A tryptophan sits on one of the target's strands, offering its broad aromatic ring to a site otherwise rich in leucine and phenylalanine. The target is a PD-(D/E)XK nuclease-like domain-containing protein from the Fusarium solani species complex, and its partner is a 63-residue minibinder. All structures and binding outcomes here are computed, not measured.

Target: MLSLRSDSPSLQVPRRAVHLVDFCLFICPKCGSPEEQAIEAICHTRSGQSINHTDLGNFCKHPIALSIETKRPGEQGDNATLQMGTWHSAQWRSLRRRRAIEFLPGLIVQGHVWQFVASILDESGKSLLLETAPLGRTDTEIGVYSLVVALLRLSRWIMEEYWPAFVEDMLVI

Starting binder: MKIEFNTKFSKEEAKELAEFFKRIGLPEGYVNENGELVLPEDLTAEKAMMVIFFIAEIMRRRQ

Computed backbone of the complex, before any changes:
Amino acid sequence: MLSLRSDSPSLQVPRRAVHLVDFCLFICPKCGSPEEQAIEAICHTRSGQSINHTDLGNFCKHPIALSIETKRPGEQGDNATLQMGTWHSAQWRSLRRRRAIEFLPGLIVQGHVWQFVASILDESGKSLLLETAPLGRTDTEIGVYSLVVALLRLSRWIMEEYWPAFVEDMLVI
Amino acid sequence: MKIEFNTKFSKEEAKELAEFFKRIGLPEGYVNENGELVLPEDLTAEKAMMVIFFIAEIMRRRQ
């Protein structure tokens, strides 16, 4: 396990944290559902036995819906978008590209600033990271309000748009 | 929904989390004796997002 993901022990992070996002939000299919069974069938066809682009821990049977990077103030901002782009590129490769899924979302949080990012798959199959969009800030009341509203809208999009698109693209039910 | 993250929480942070969980209707959430956050497996998407929001704020304050 450890040797498969790292040629160097330069980081002291958990088994999935090397070059990983800090948080993932996963969709949990209902126990016994056709979706759960279809996901397990796909896992059995894969060498990593995972529905995702990573095979560690409890992530294998729960599709990733949203990935979040947090960065300390003063950390190089370009590195956060590069890491998300690399992460999304791997995530796109784990998906069946039948085009119901229009984009993969991500959040980048640095200091008080929250930004939305998204990646798309172009016609040639390349992953493209779109320009970031501000969601809000946690250091003003208006900023917090905007952020909470945006996060709640994103949660609805995940369940109402992303999940059905994932089912259409990935699962045969 | 399920959330995975890579951090442990202090006793002071556990108190903040407990108050937050009550406010968002998630009294089952807690920090165990090893400093690990324990959440129900079947979170609504809205509650999961609010947990992410608060955890990110805790991590910001550590800096």
């Amino acid at each position: 396990m450890l040797s498969l993901r790292s040629d160097s022990p330069s980081l002291q992070v958990p088994r999935r944290a090397v070059h990983l996002v800090d948080f993932c939000l996963f969709i949990c299919p209902k126990c016994g559902s056709p979706e759960e069974q279809a996901i397990e069938a796909i896992c059995h066809t894969r060498s990593g036995q995972s529905i995702n682009h990573t095979d560690l821990g409890n992530f294998c049977k729960h599709p990733i819906a949203l990935s979040i990077e947090t960065k300390r103030p003063g950390e190089q901002g370009d590195n956060a978008t590069l890491q998300m782009g690399t992460w999304h590129s791997a995530q796109w490769r784990s998906l069946r590209r039948r085009r119901a899924i229009e984009f993969l979302p991500g959040l980048i949080v640095q200091g008080h600033v929250w930004q939305f990012v998204a990646s798309i798959l172009d016609e040639s199959g390349k992953s493209l990271l779109l320009e970031t969009a501000p969601l809000g800030r946690t250091d003003t009341e208006i900023g917090v309000y905007s952020l909470v509203v945006a996060l709640l809208r994103l949660s609805r999009w995940i369940m109402e748009e992303y999940w059905p698109a994932f089912v259409e693209d990935m699962l045969v039910i | 929904m399920k959330i995975e993250f890579n951090t442990k929480f202090s006793k002071e942070e556990a108190k903040e989390l407990a108050e937050f969980f009550k406010r968002i209707g998630l009294p089952e959430g807690y920090v165990n004796e090893n400093g690990e956050l324990v959440l129900p497996e079947d979170l609504t998407a809205e509650k999961a997002m609010m947990v992410i929001f608060f955890i990110a704020e805790i991590m910001r304050r550590r800096q």

The binder lays its first strand beside the target's Cys24 and Phe26, and its second helix across Phe23, Trp114 and Leu151. Each mutant is compared with the parent sequence, the best design so far. Mutated positions always belong to the binder.

Would a colleague be right to expect tighter binding from glutamate 46 to tyrosine plus isoleucine 52 to valine?

Prediction: No, far weaker. In the parent's second helix, Glu46 rests on target Leu152, and Ile52 on target Phe23, Leu25 and Ile68. The mutant has no reliable pose, and neither mutation can be blamed alone.

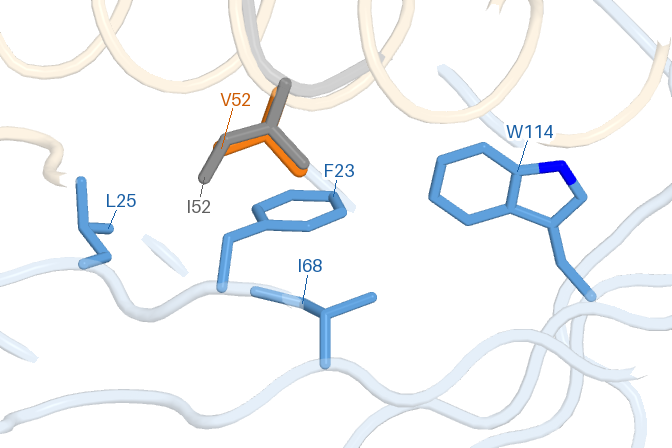
Isoleucine 52 to valine near target Phe23, Leu25 and Ile68, with the old side chain gray, the new orange and target residues blue. Dashes in these pictures mark polar contacts in a single prediction; the text goes by what most predictions agree on, which may be fewer bonds.

Phenylalanine 5 to valine, in the first strand: keep or toss?

Prediction: Keep; binding improves. Valine still touches target Phe23, while binder Asn6 gains hydrogen bonds to the backbone of target Val21 and Asp22. Valine favors strands, which may help this edge settle. This mutant becomes the parent.

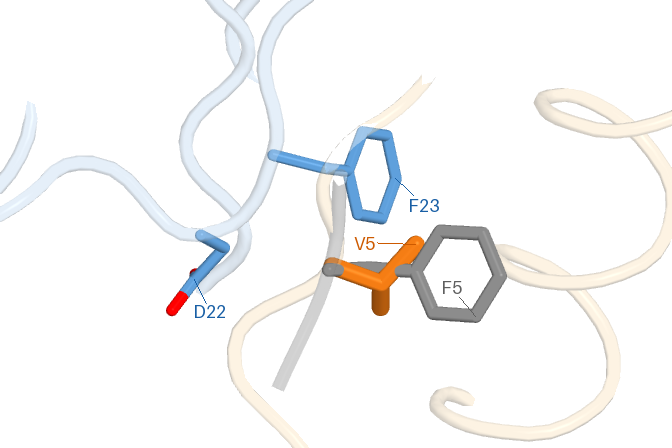
Phenylalanine 5 to valine beside target Asp22 and Phe23.

If asparagine 6 to serine were the only difference, would binding stay the same?

Prediction: No, it drops sharply. This loop residue still bonds to target Asp22 but loses the Val21 backbone, perhaps because serine is too short.

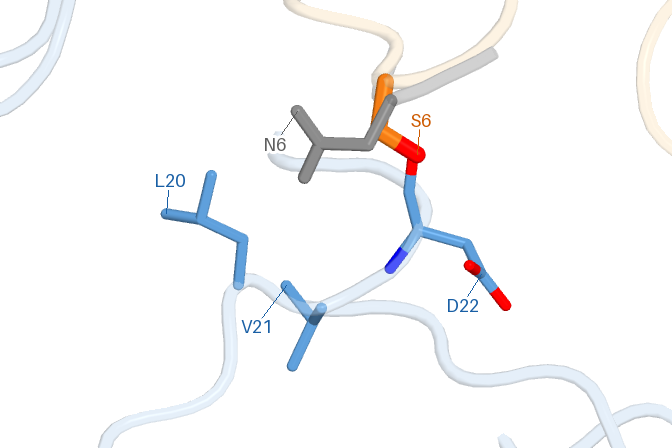
Asparagine 6 to serine beside target Val21 and Asp22.

Does glutamate 4 to aspartate, with glutamate 46 to arginine, bind more tightly than the parent?

Prediction: No, much less tightly. Binder Glu4 pairs backbones with target Cys24 and lies against Phe26 and Phe59, while binder Glu46 meets Leu152. One mutation shortens a side chain and the other reverses a charge, but without a dependable pose their effects stay unresolved.

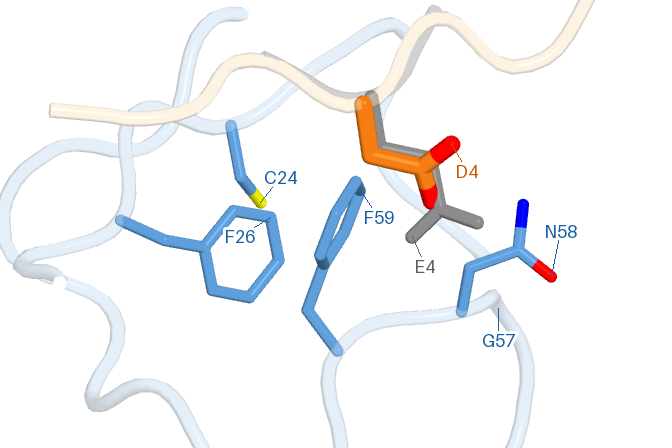
Glutamate 4 to aspartate near target Cys24, Phe26 and Phe59.

Do isoleucine 55 to valine and alanine 56 to methionine, in the second helix, make a stronger partner?

Prediction: No, a roughly equivalent one. Val55 lets go of target Phe23, while Met56 adds target Ile68 and Val109 to alanine's Phe23 and Trp114. Gain and loss may cancel, and the parent stays.

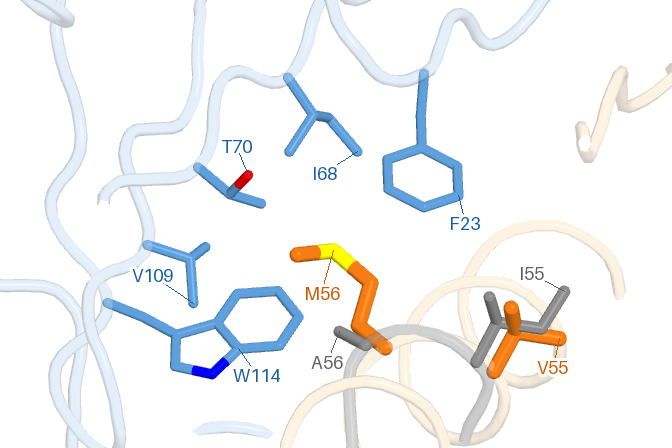
Isoleucine 55 to valine and alanine 56 to methionine near target Phe23, Val109 and Trp114.

What affinity change is expected from arginine 60 to glutamate, near that helix's end?

Prediction: A large decrease. Arginine lies along target Gly111 and His112 and hydrogen bonds to the histidine. Glutamate, shorter and oppositely charged, keeps only Gly111.

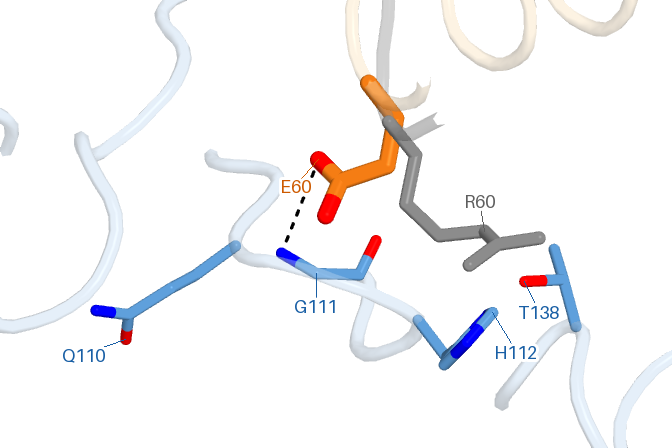
Arginine 60 to glutamate beside target Gly111 and His112.

Is it true that arginine 60 to valine binds more poorly than the parent?

Prediction: Yes. Valine touches target Val109 and Gly111, but the pose shifts. Both replacements lose His112, suggesting that arginine's reach and hydrogen bonding matter.

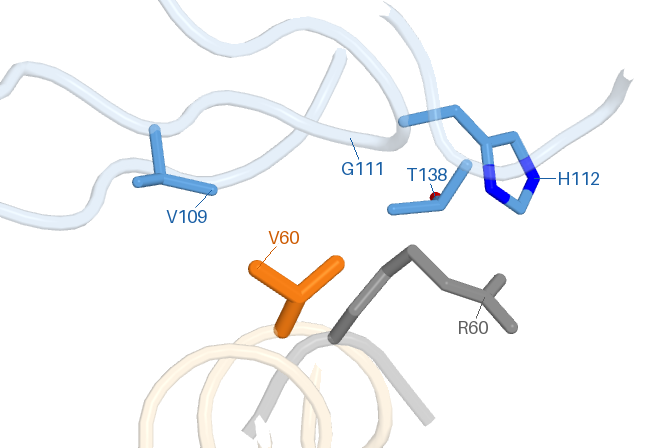
Arginine 60 to valine near target Val109, Gly111 and His112.

Asparagine 6 to aspartate: keep or toss?

Prediction: Toss; binding worsens. Both hydrogen bonds vanish, leaving only a graze of target Asp22. Aspartate lacks asparagine's side-chain donor, and its charge may be unwelcome beside another acid.

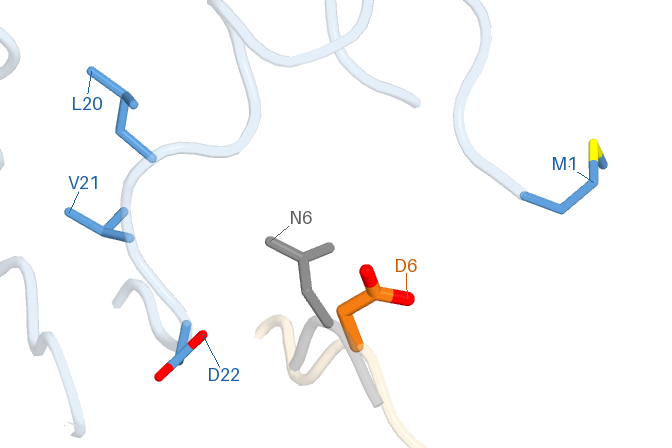
Asparagine 6 to aspartate beside target Val21 and Asp22.

With only isoleucine 3 to asparagine, would binding hold steady?

Prediction: No, it falls steeply. No convincing pose emerges, although Ile3 only brushes target Cys24, Leu25 and Phe59. Such light contacts explain little; a hydrophobic residue may be needed to support the binder's own strand.

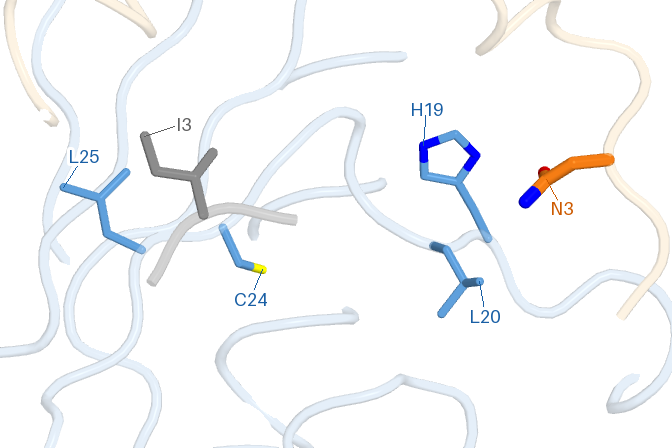
Isoleucine 3 to asparagine, laid onto the parent's pose, near target Cys24 and Leu25.

Does methionine 1 to isoleucine, at the binder's tip, tighten binding?

Prediction: No, it loosens it greatly. Methionine spans target Leu25, Phe26, Ile158 and Met159, whereas isoleucine retains just Leu25 and Met159. A long, flexible chain seems to fit better than a branched one.

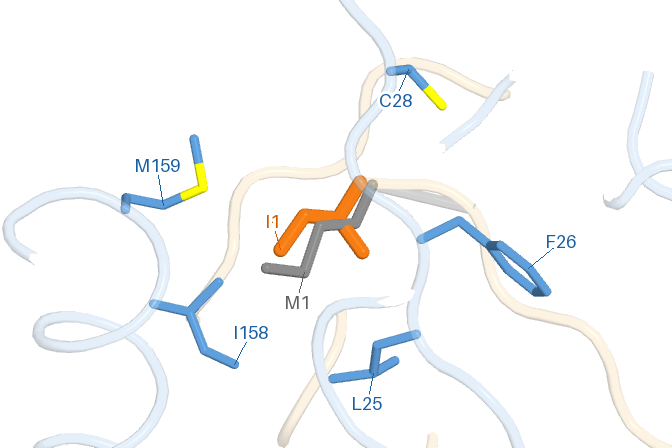
Methionine 1 to isoleucine among target Leu25, Phe26, Ile158 and Met159.

Does phenylalanine 53 to tryptophan, midway along the second helix, give the target a stronger partner?

Prediction: No, a far weaker one. Phenylalanine nestles among target Trp114, Thr138, Leu147 and Leu151. Tryptophan meets only Trp114, probably because it is too bulky for the pocket.

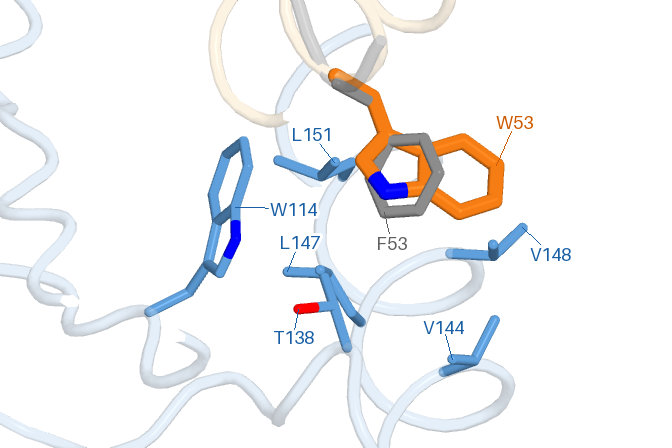
Phenylalanine 53 to tryptophan near target Trp114, Leu147 and Leu151.

What happens to affinity with alanine 56 to valine?

Prediction: An increase. Valine keeps target Phe23 and Trp114, plausibly filling the space between them more snugly. Binder Met50 also picks up target Val148 and Leu151, though some strand contacts slip. This mutant is the new parent.

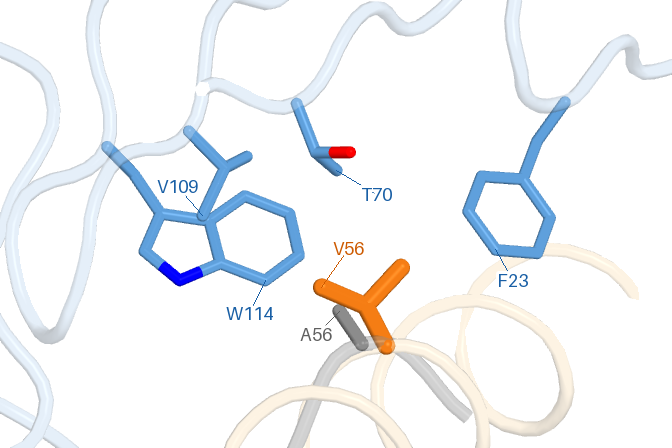
Alanine 56 to valine beside target Phe23 and Trp114.

Would a colleague be right that phenylalanine 53 to glutamate weakens binding?

Prediction: Yes, severely. Glutamate holds target Trp114 but gives up Thr138, Leu147, Val148 and Leu151. Burying a charge here is likely costly, so the pocket appears selective for both size and hydrophobicity.

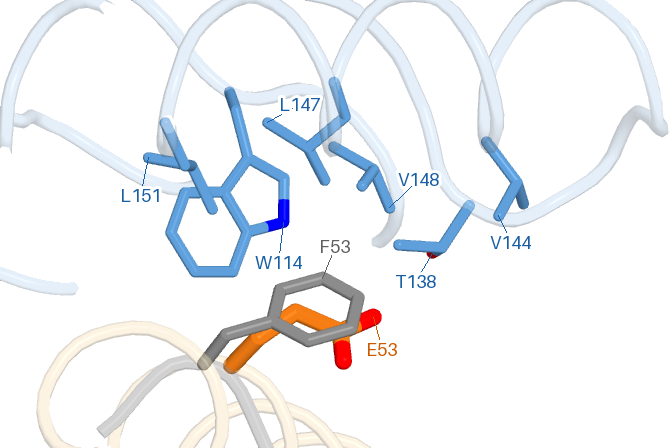
Phenylalanine 53 to glutamate near target Trp114, Leu147 and Leu151.

Alanine 45 to leucine, early in the second helix: keep or toss?

Prediction: Toss; binding is much worse. Alanine sits against target Ser155 and Met159, and the mutant finds no trustworthy pose. The helices may approach too closely to admit leucine.

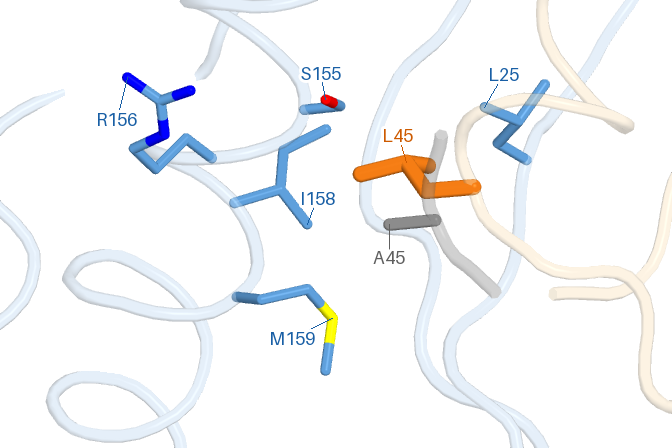
Alanine 45 to leucine beside target Ser155 and Met159.

If glutamate 4 to tyrosine and isoleucine 52 to valine were the only differences, would binding stay the same?

Prediction: No, it increases. Glu4 now touches only target Phe59, whereas tyrosine spreads over Asp22, Phe26, Leu56 and Gly57, and backbone pairing with Cys24 returns. Val52 keeps isoleucine's hold on target Phe23 and Leu25. The contacts point toward the ring, but neither mutation is tested alone. Both pass into the parent, which shows that Val52, also in the first mutant, can be tolerated.

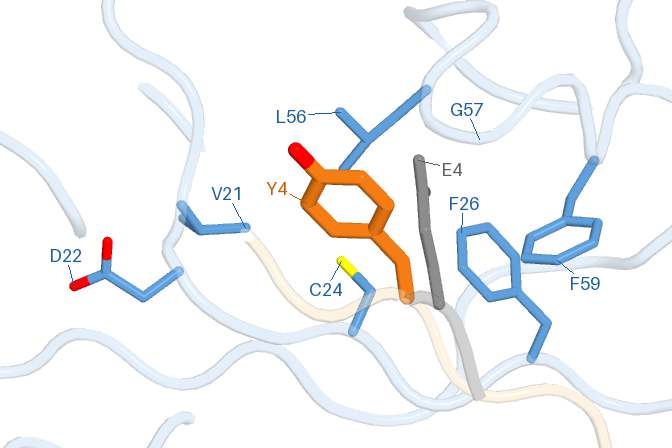
Glutamate 4 to tyrosine near target Asp22, Phe26, Leu56 and Gly57.

Does tyrosine 4 to leucine, with valine 52 to asparagine, bind more tightly?

Prediction: No, less tightly. Leu4 keeps the Cys24 pairing but trades tyrosine's broad patch for target Met1 and Phe59. Asn52 still meets target Phe23 and Leu25, placing a polar amide against oily side chains. Either could be responsible.

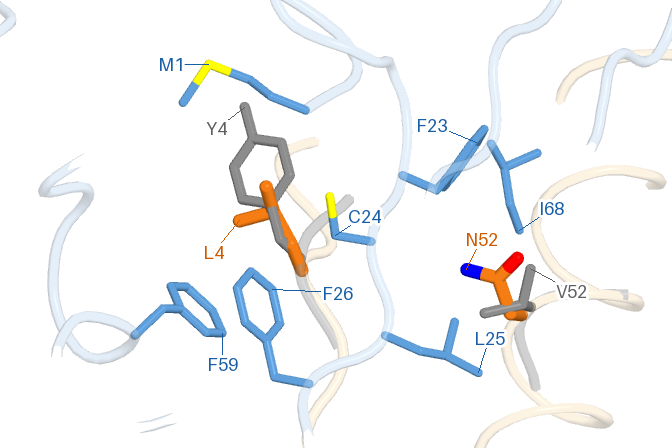
Tyrosine 4 to leucine and valine 52 to asparagine near target Phe23, Leu25, Phe26 and Phe59.

The best design therefore carries Tyr4, Val5, Val52 and Val56. It is predicted to bind far better than the starting binder, with a confidently modelled interface.

Final binder: MKIYVNTKFSKEEAKELAEFFKRIGLPEGYVNENGELVLPEDLTAEKAMMVVFFIVEIMRRRQ

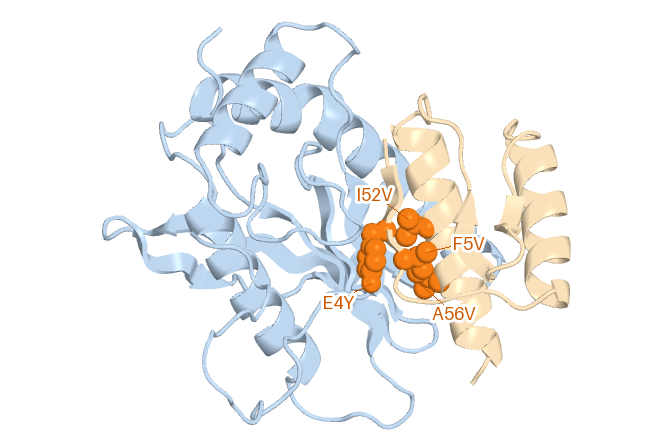
The final complex, with the target pale blue, the binder pale orange and side chains that differ from the start as orange spheres.

For this target, the predictions favor a strand that pairs with its Asp22, Cys24 and Phe26 backbone. On the binder, that stretch does best with flexible Met1, hydrophobic Ile3, compact Val5 and the amide of Asn6, and probably benefits from an aromatic ring at position 4.

Along the binder's helix, they favor a small residue at 45, phenylalanine at 53 in the pocket beside target Trp114, modest hydrophobic side chains at 52 and 56 against target Phe23, and arginine at 60 reaching target His112. Binder Met49, Met50 and Glu57 also contact the target but go untested. They disfavor bulk at 45, a charge or larger ring at 53, a polar residue at 3, and shorter side chains at 1, 6 or 60. Position 46 is replaced only in double mutants, both predicted to bind far worse, so glutamate remains the cautious choice.